# Mutating a nanobody against a bacterial CpXC domain-containing protein

The target is a bacterial CpXC domain-containing protein.

Target sequence: MINLAVILSNQTKKEVSVSIHENRTVNCPKCQHEQNITIWSSINAALNPDGRNKLFEGAINHFKCDKCQYESLIPVPLLYHDPDRKIAVHYFPPESMKKTEFLNQFDIYGKFIVANEVDFDVPEHLMDVHIVFNMNELVNYIIFREMLLEFHQQKQSKTDPGLN

Starting nanobody, numbered sequentially along the chain: QVQLQESGGGVVGPGGSLRLACAFSGRTSNLVYMAWFRQTPGEERDFVAAISWSDGSTSYGDFVEGRFTITRDNAKNTVNLQMNFLKPEDTADYYCAALLRYRPFLIFVYWGQGTQVTVSS

All structures and effects on binding described here come from computation, not from measurement.

## Round 1: P104A

With the starting design as the reference, P104A in CDR3 is predicted to be damaging. The binder's Pro104 only grazes the target's Ile20, yet the alanine variant cannot be placed reliably on the target. So slight a contact does not explain the loss. Proline restricts the backbone, and it may hold the loop in a shape its neighbours need. The reference stays.

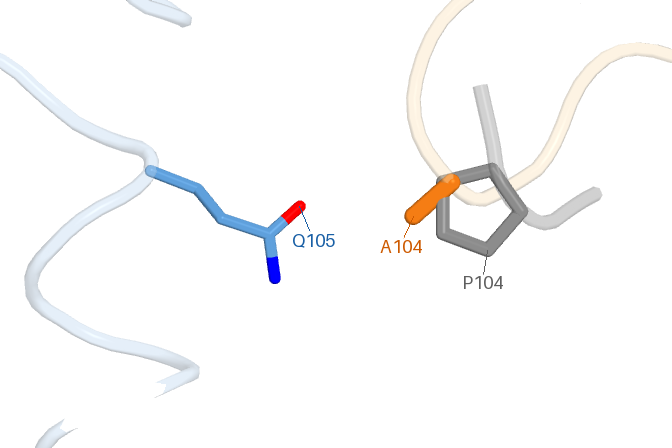
P104A near the target's Gln105, with the old side chain in gray, the new one in orange and target residues in blue. These views use one predicted model apiece and draw its polar contacts as dashes; the discussion ignores those that don't recur across predictions.

## Round 2: L106G

L106G makes the modelled interface deteriorate sharply, and it is dropped. In the reference, Leu106 of CDR3 rests against the target's Leu79 and Leu126; with glycine, no dependable binding mode emerges. Glycine removes the hydrophobic side chain and loosens the backbone, and either could be costly.

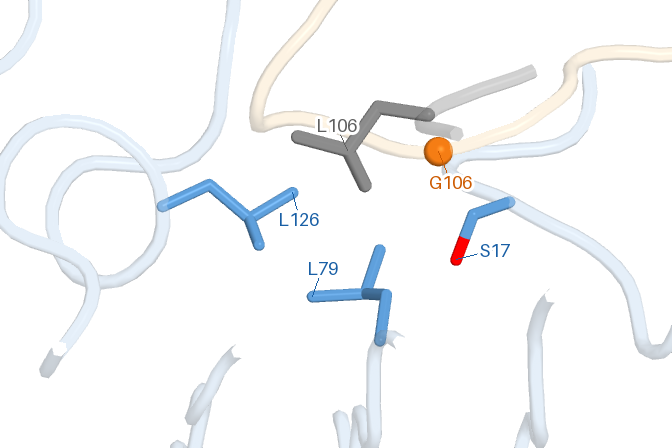
L106G with the target's Ser17, Leu79 and Leu126.

## Round 3: N30S and F108P

Together, N30S and F108P have a strongly negative predicted effect, and neither is kept. Asn30 in CDR1 touches the target's Phe120, while Phe108 in CDR3 lies against the target's Val16, Ser17, Phe120, Val122, Pro123 and Leu126. The variant's placement is uncertain. Proline could distort the stretch where the binder's Ile107 and Val109 form backbone hydrogen bonds with the target, but the two mutations cannot be judged separately.

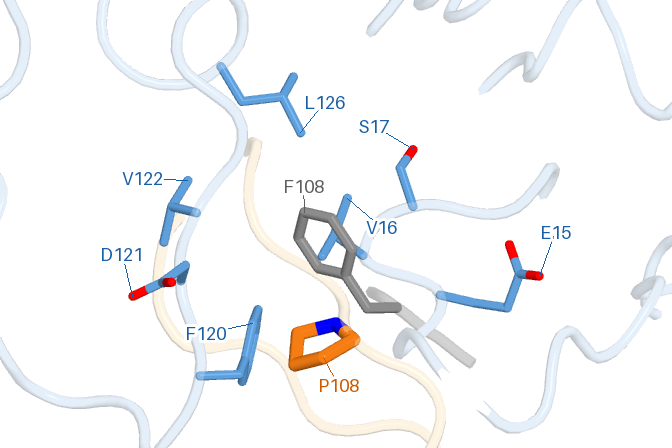
F108P among the target's Val16, Ser17, Phe120, Val122 and Leu126.

## Round 4: F108Y

F108Y alone is predicted to destabilize the complex severely, so the reference holds. Tyrosine adds just a hydroxyl to the ring that lies among the target's Val16, Phe120, Val122 and Leu126, but the variant has no trustworthy docked position. This largely hydrophobic site probably lacks the room, or a hydrogen-bonding partner, for a polar tip.

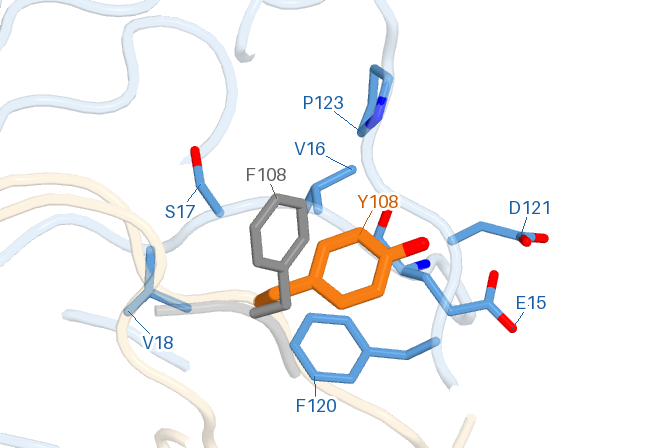
F108Y laid onto the earlier design's pose, beside the target's Val16, Ser17, Val18, Phe120 and Pro123.

## Round 5: R103N

The predicted effect of R103N is strongly negative, and it is discarded. Arg103 in CDR3 leans on the target's Phe112 and hydrogen-bonds to the backbone of the target's Leu126. With asparagine, the model finds no convincing arrangement. Asparagine can also donate hydrogen bonds, but it is probably too short to reach that backbone while covering the ring.

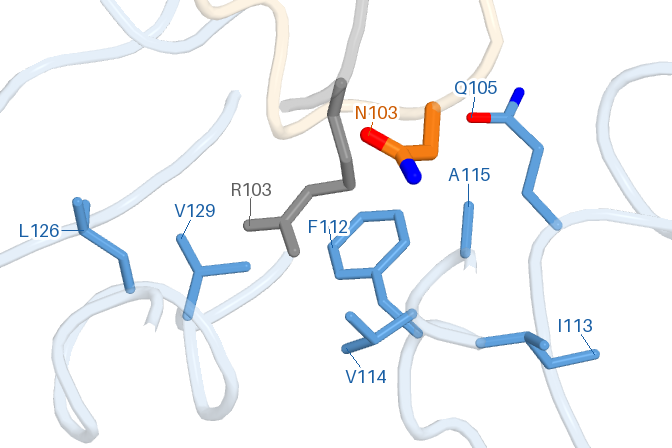
R103N with the target's Phe112, Val114, Leu126 and Val129.

## Round 6: Y110K

With Y110K, the modelled interface improves. Tyr110 in CDR3 touches the target's Glu15 and Phe120 and hydrogen-bonds to the backbone of the target's Asp121, whereas lysine makes no lasting contact. Meanwhile, the binder's framework residue Val2 gains a backbone hydrogen bond with the target's Asp119 and a contact with its Phe120.

Removing the ring may let the binder's N-terminus settle closer. A positive charge might also suit this acidic neighbourhood, although no salt bridge appears. The Y110K design becomes the reference.

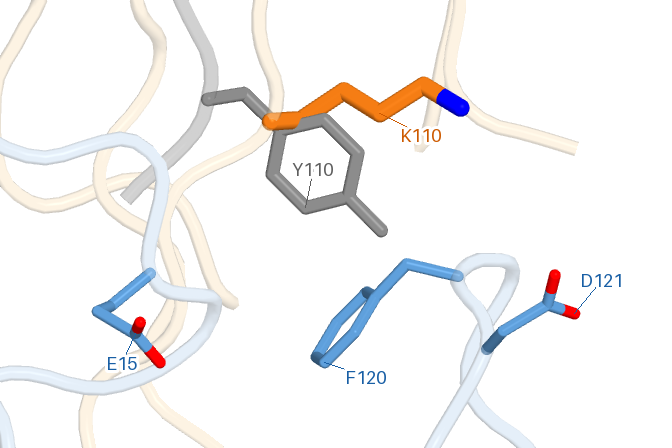
Y110K near the target's Glu15, Phe120 and Asp121.

## Round 7: Y102F

Y102F is predicted to be tolerated, with no clear gain. Tyr102 in CDR3 sits against the target's Val118, Phe120 and Val122; phenylalanine keeps these partners and adds the target's Met127. The hydroxyl seems dispensable on this hydrophobic patch. The reference retains tyrosine.

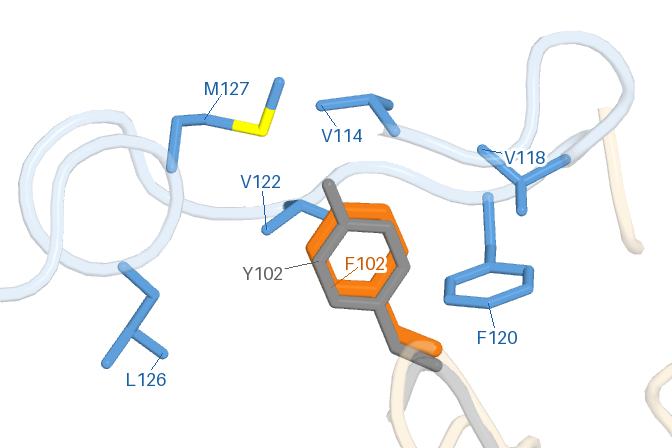
Y102F with the target's Val118, Phe120, Val122 and Met127.

## Round 8: R103S and L106N

Combining R103S with L106N is predicted to be highly damaging, and both are rejected. The binder's Arg103 covers the target's Phe112, and its Leu106 meets the target's Leu79 and Leu126. With short polar residues at both positions, the complex is no longer modelled with confidence. This agrees with rounds 2 and 5, though each mutation's share is unknown.

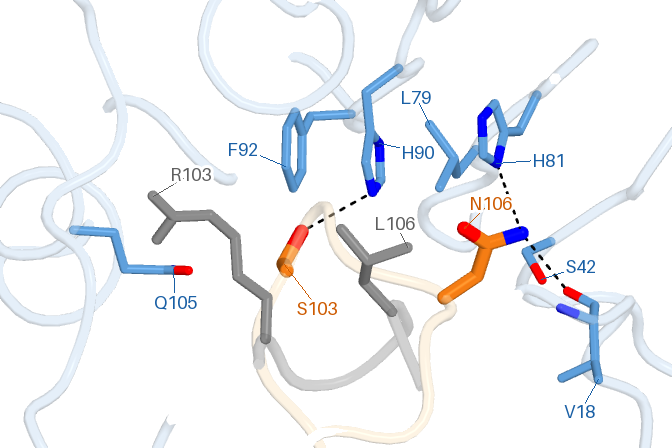
R103S and L106N, with target residues including Val18, Leu79, His90, Phe92 and Gln105.

## Round 9: F108L

F108L is predicted to stabilize the complex. In the reference, the binder's Phe108 contacts the target's Val16, Phe120, Val122, Pro123 and Leu126. Leucine has a smaller footprint, keeping Phe120 and Val122 and picking up the target's Ser17.

More contact is therefore not always better. Leucine may fit a tight site more easily while staying nonpolar, unlike tyrosine, and leaving the backbone unconstrained, unlike proline. F108L joins Y110K in the reference.

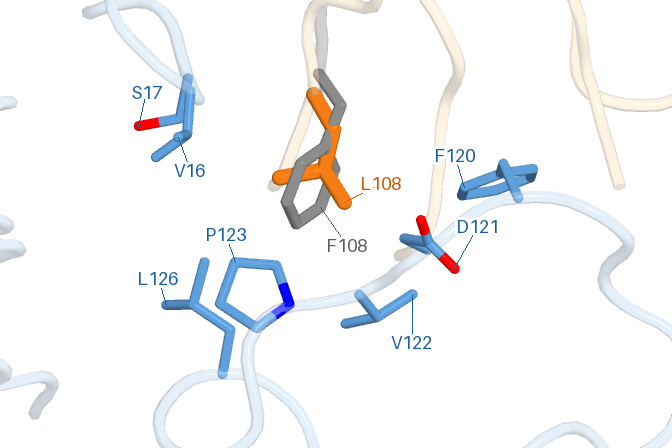
F108L among the target's Val16, Ser17, Phe120, Val122, Pro123 and Leu126.

## Round 10: Y102F and K110Y

Y102F with the reversion K110Y leaves the modelled interface about as good as before. The binder's Phe102 keeps the tyrosine's contacts and adds the target's Val114. The restored Tyr110 meets the target's Phe120 and Asp121, hydrogen-bonding to the latter's backbone, and the binder's Leu108 gains the target's Val16.

However, the binder's Val2 loses its hydrogen bond and packing with the target's Asp119. This mirrors round 6 and suggests that Tyr110 and Val2 offer competing ways to hold the same target loop. The reference is unchanged.

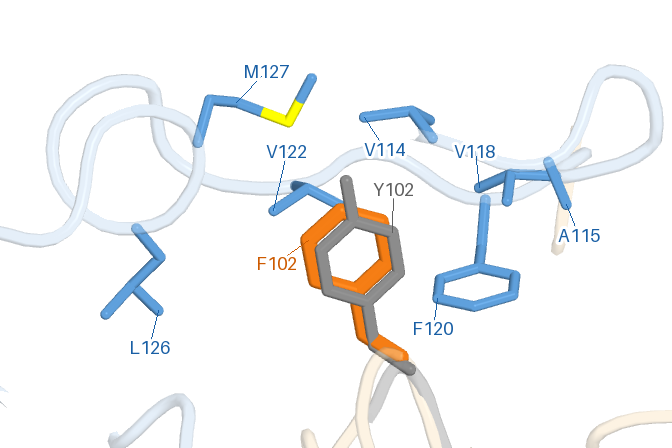
Y102F with the target's Val114, Val118, Phe120, Val122 and Met127.

## Round 11: L99D

The modelled interface deteriorates greatly with L99D, which is not kept. Leu99 in CDR3 packs against Leu8 in the target's N-terminal helix. Aspartate gives up that contact and merely brushes the target's Val6. A carboxylate beside hydrophobic residues probably sheds water without finding a compensating partner.

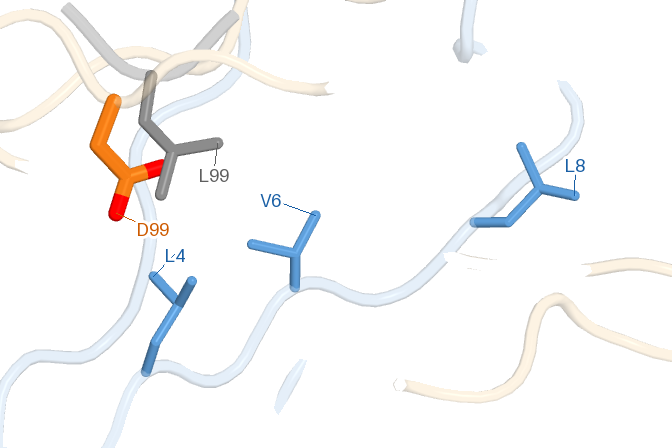
L99D near the target's Leu4, Val6 and Leu8.

## Round 12: Y102T

Y102T is predicted to be very damaging, and the reference stands. The binder's Tyr102 spans the target's Val118, Phe120, Val122 and Met127, while the threonine variant yields no reliable pose. Since phenylalanine is tolerated, the large ring is probably what counts, and threonine is too small to cover the patch.

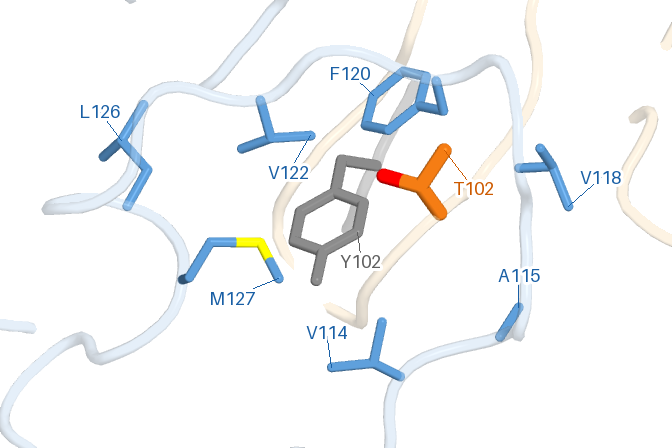
Y102T with the target's Val118, Phe120, Val122, Leu126 and Met127.

## Round 13: I107E

For I107E, the predicted effect is heavily negative, so isoleucine stays. Ile107 in CDR3 touches the target's Leu4, Val18 and Ile20, and its backbone hydrogen-bonds to that of Val18. Glutamate loses all of this and only skims the target's Ser17, while the binder's Phe105 shifts from the target's Ser41 to its His90.

A charge likely cannot settle on this nonpolar surface. Notice that a side-chain mutation can cost a backbone hydrogen bond too.

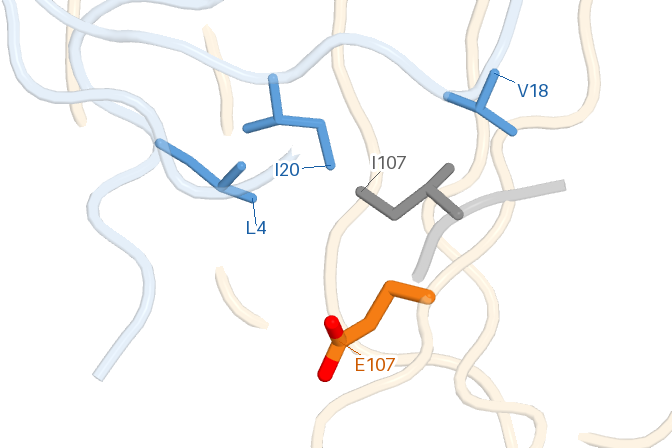
I107E beside the target's Leu4, Val18 and Ile20.

## Round 14: L100A and F105Y

The CDR3 pair L100A and F105Y is predicted to destabilize the complex badly, and neither goes forward. In the reference, Leu100 contacts the target's Phe120, and Phe105 contacts the target's Ile2 and Ser41. The variant's position on the target is unresolved. Alanine removes hydrophobic bulk and tyrosine adds a hydroxyl to accommodate, so either or both could be responsible.

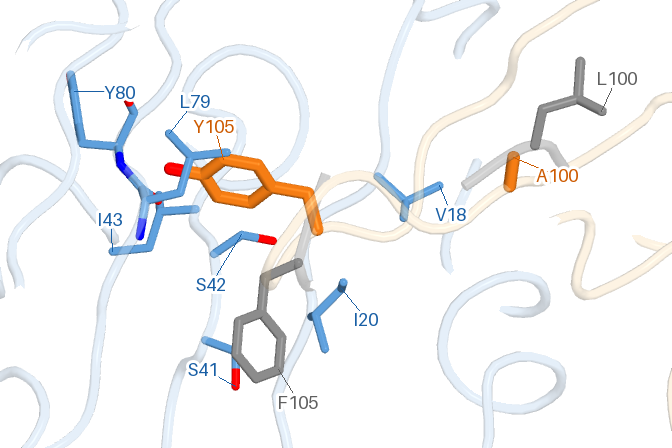
The L100A and F105Y variant laid onto the earlier design's pose, with target residues including Ile20, Ser41, Ser42 and Leu79.

## Round 15: Y33F

The predicted effect of Y33F is neutral. Tyr33 in CDR1 lies along the target's Leu4, Ala5 and Leu8; phenylalanine keeps Leu4 and trades the others for the target's Ile2. The hydroxyl appears unimportant, and the reference stays as it is.

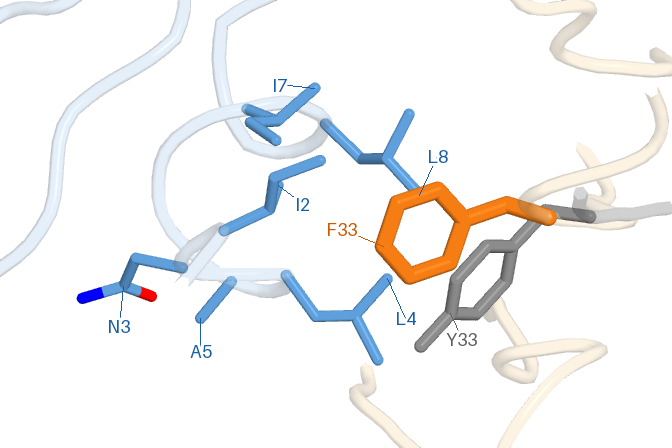
Y33F with the target's Ile2, Leu4, Ala5 and Leu8.

## Round 16: Y33V and Y102F

Y33V together with Y102F is predicted to be advantageous. Of the former partners of the binder's Tyr33, valine keeps only the target's Leu4, while the framework residue Phe47 gains the target's Ala5. The binder's Phe102 covers the same hydrophobic patch as tyrosine.

A smaller residue at 33 may let the target's helix sit closer to the framework. The neutral result for Y102F in round 7 points toward Y33V, but that was a different background and valine is not tested alone. Both mutations enter the reference.

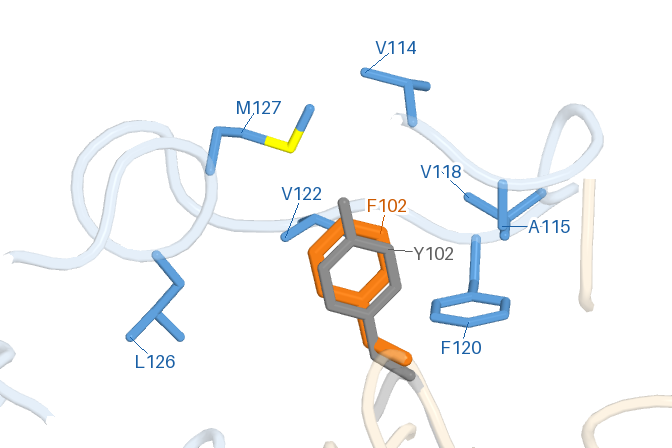
Y102F beside the target's Val118, Phe120, Val122 and Met127.

## Round 17: N30H and R103Y

With N30H and R103Y, the modelled interface deteriorates, and the reference is retained. The binder's His30 keeps the target's Phe120 and adds its Val118. Like arginine, the binder's Tyr103 touches the target's Phe112 and hydrogen-bonds to the backbone of its Leu126 and Met127, and it also reaches the target's Val114 and Val129.

These contacts do not account for the decline. Arginine's charge or flexibility may matter, but histidine could equally be the cause.

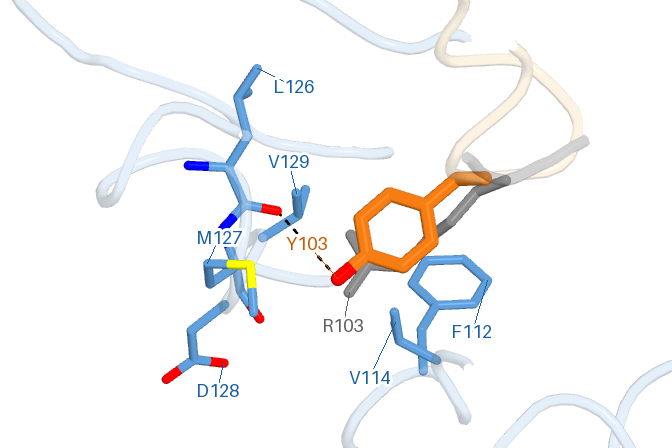
R103Y with the target's Phe112, Val114, Leu126, Met127 and Val129.

## The final design

The best design comes from round 16 and carries Y33V, Y102F, F108L and Y110K. Its predicted binding is far better than that of the starting nanobody, although confidence in the modelled interface is only moderate.

Final sequence: QVQLQESGGGVVGPGGSLRLACAFSGRTSNLVVMAWFRQTPGEERDFVAAISWSDGSTSYGDFVEGRFTITRDNAKNTVNLQMNFLKPEDTADYYCAALLRFRPFLILVKWGQGTQVTVSS

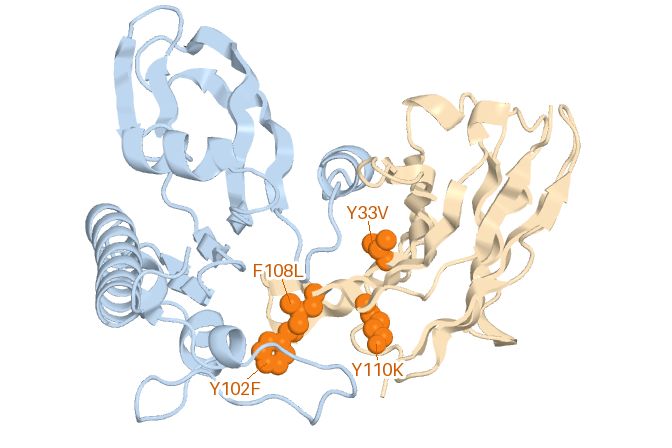
The whole final complex, with the target in pale blue, the binder in pale orange and the side chains that differ from the start as orange spheres.

## What this target wants from a binder

The predictions favor a largely hydrophobic CDR3. The binder's Ile107 and Val109 pair through their backbones with the target's Val18 and Val16, and nonpolar side chains at binder positions 99, 106 and 107 cover the target's Leu8, Val18, Ile20, Leu79 and Leu126. Around the target's Phe120 and Val122, the models prefer an aromatic ring at 102 and leucine at 108. They also favor Pro104, probably for loop shape, and a long Arg103 that reaches the target's Phe112 and the backbone of its Leu126 and Met127. The binder's Asn30, Leu100 and Phe105 are reasonable to keep, though they change only in paired mutations.

At the edges, less bulk can be favorable in the models. Lys110 accompanies a backbone hydrogen bond between the binder's Val2 and the target's Asp119, though tyrosine does about as well alongside Phe102 and Leu108. Val33, introduced with Phe102, may leave room for the target's N-terminal helix.

The predictions argue against acidic residues at binder positions 99 and 107, short side chains at 102, 103 and 106, and tyrosine or, less certainly, proline at 108. They favor a close chemical fit over simply adding contacts.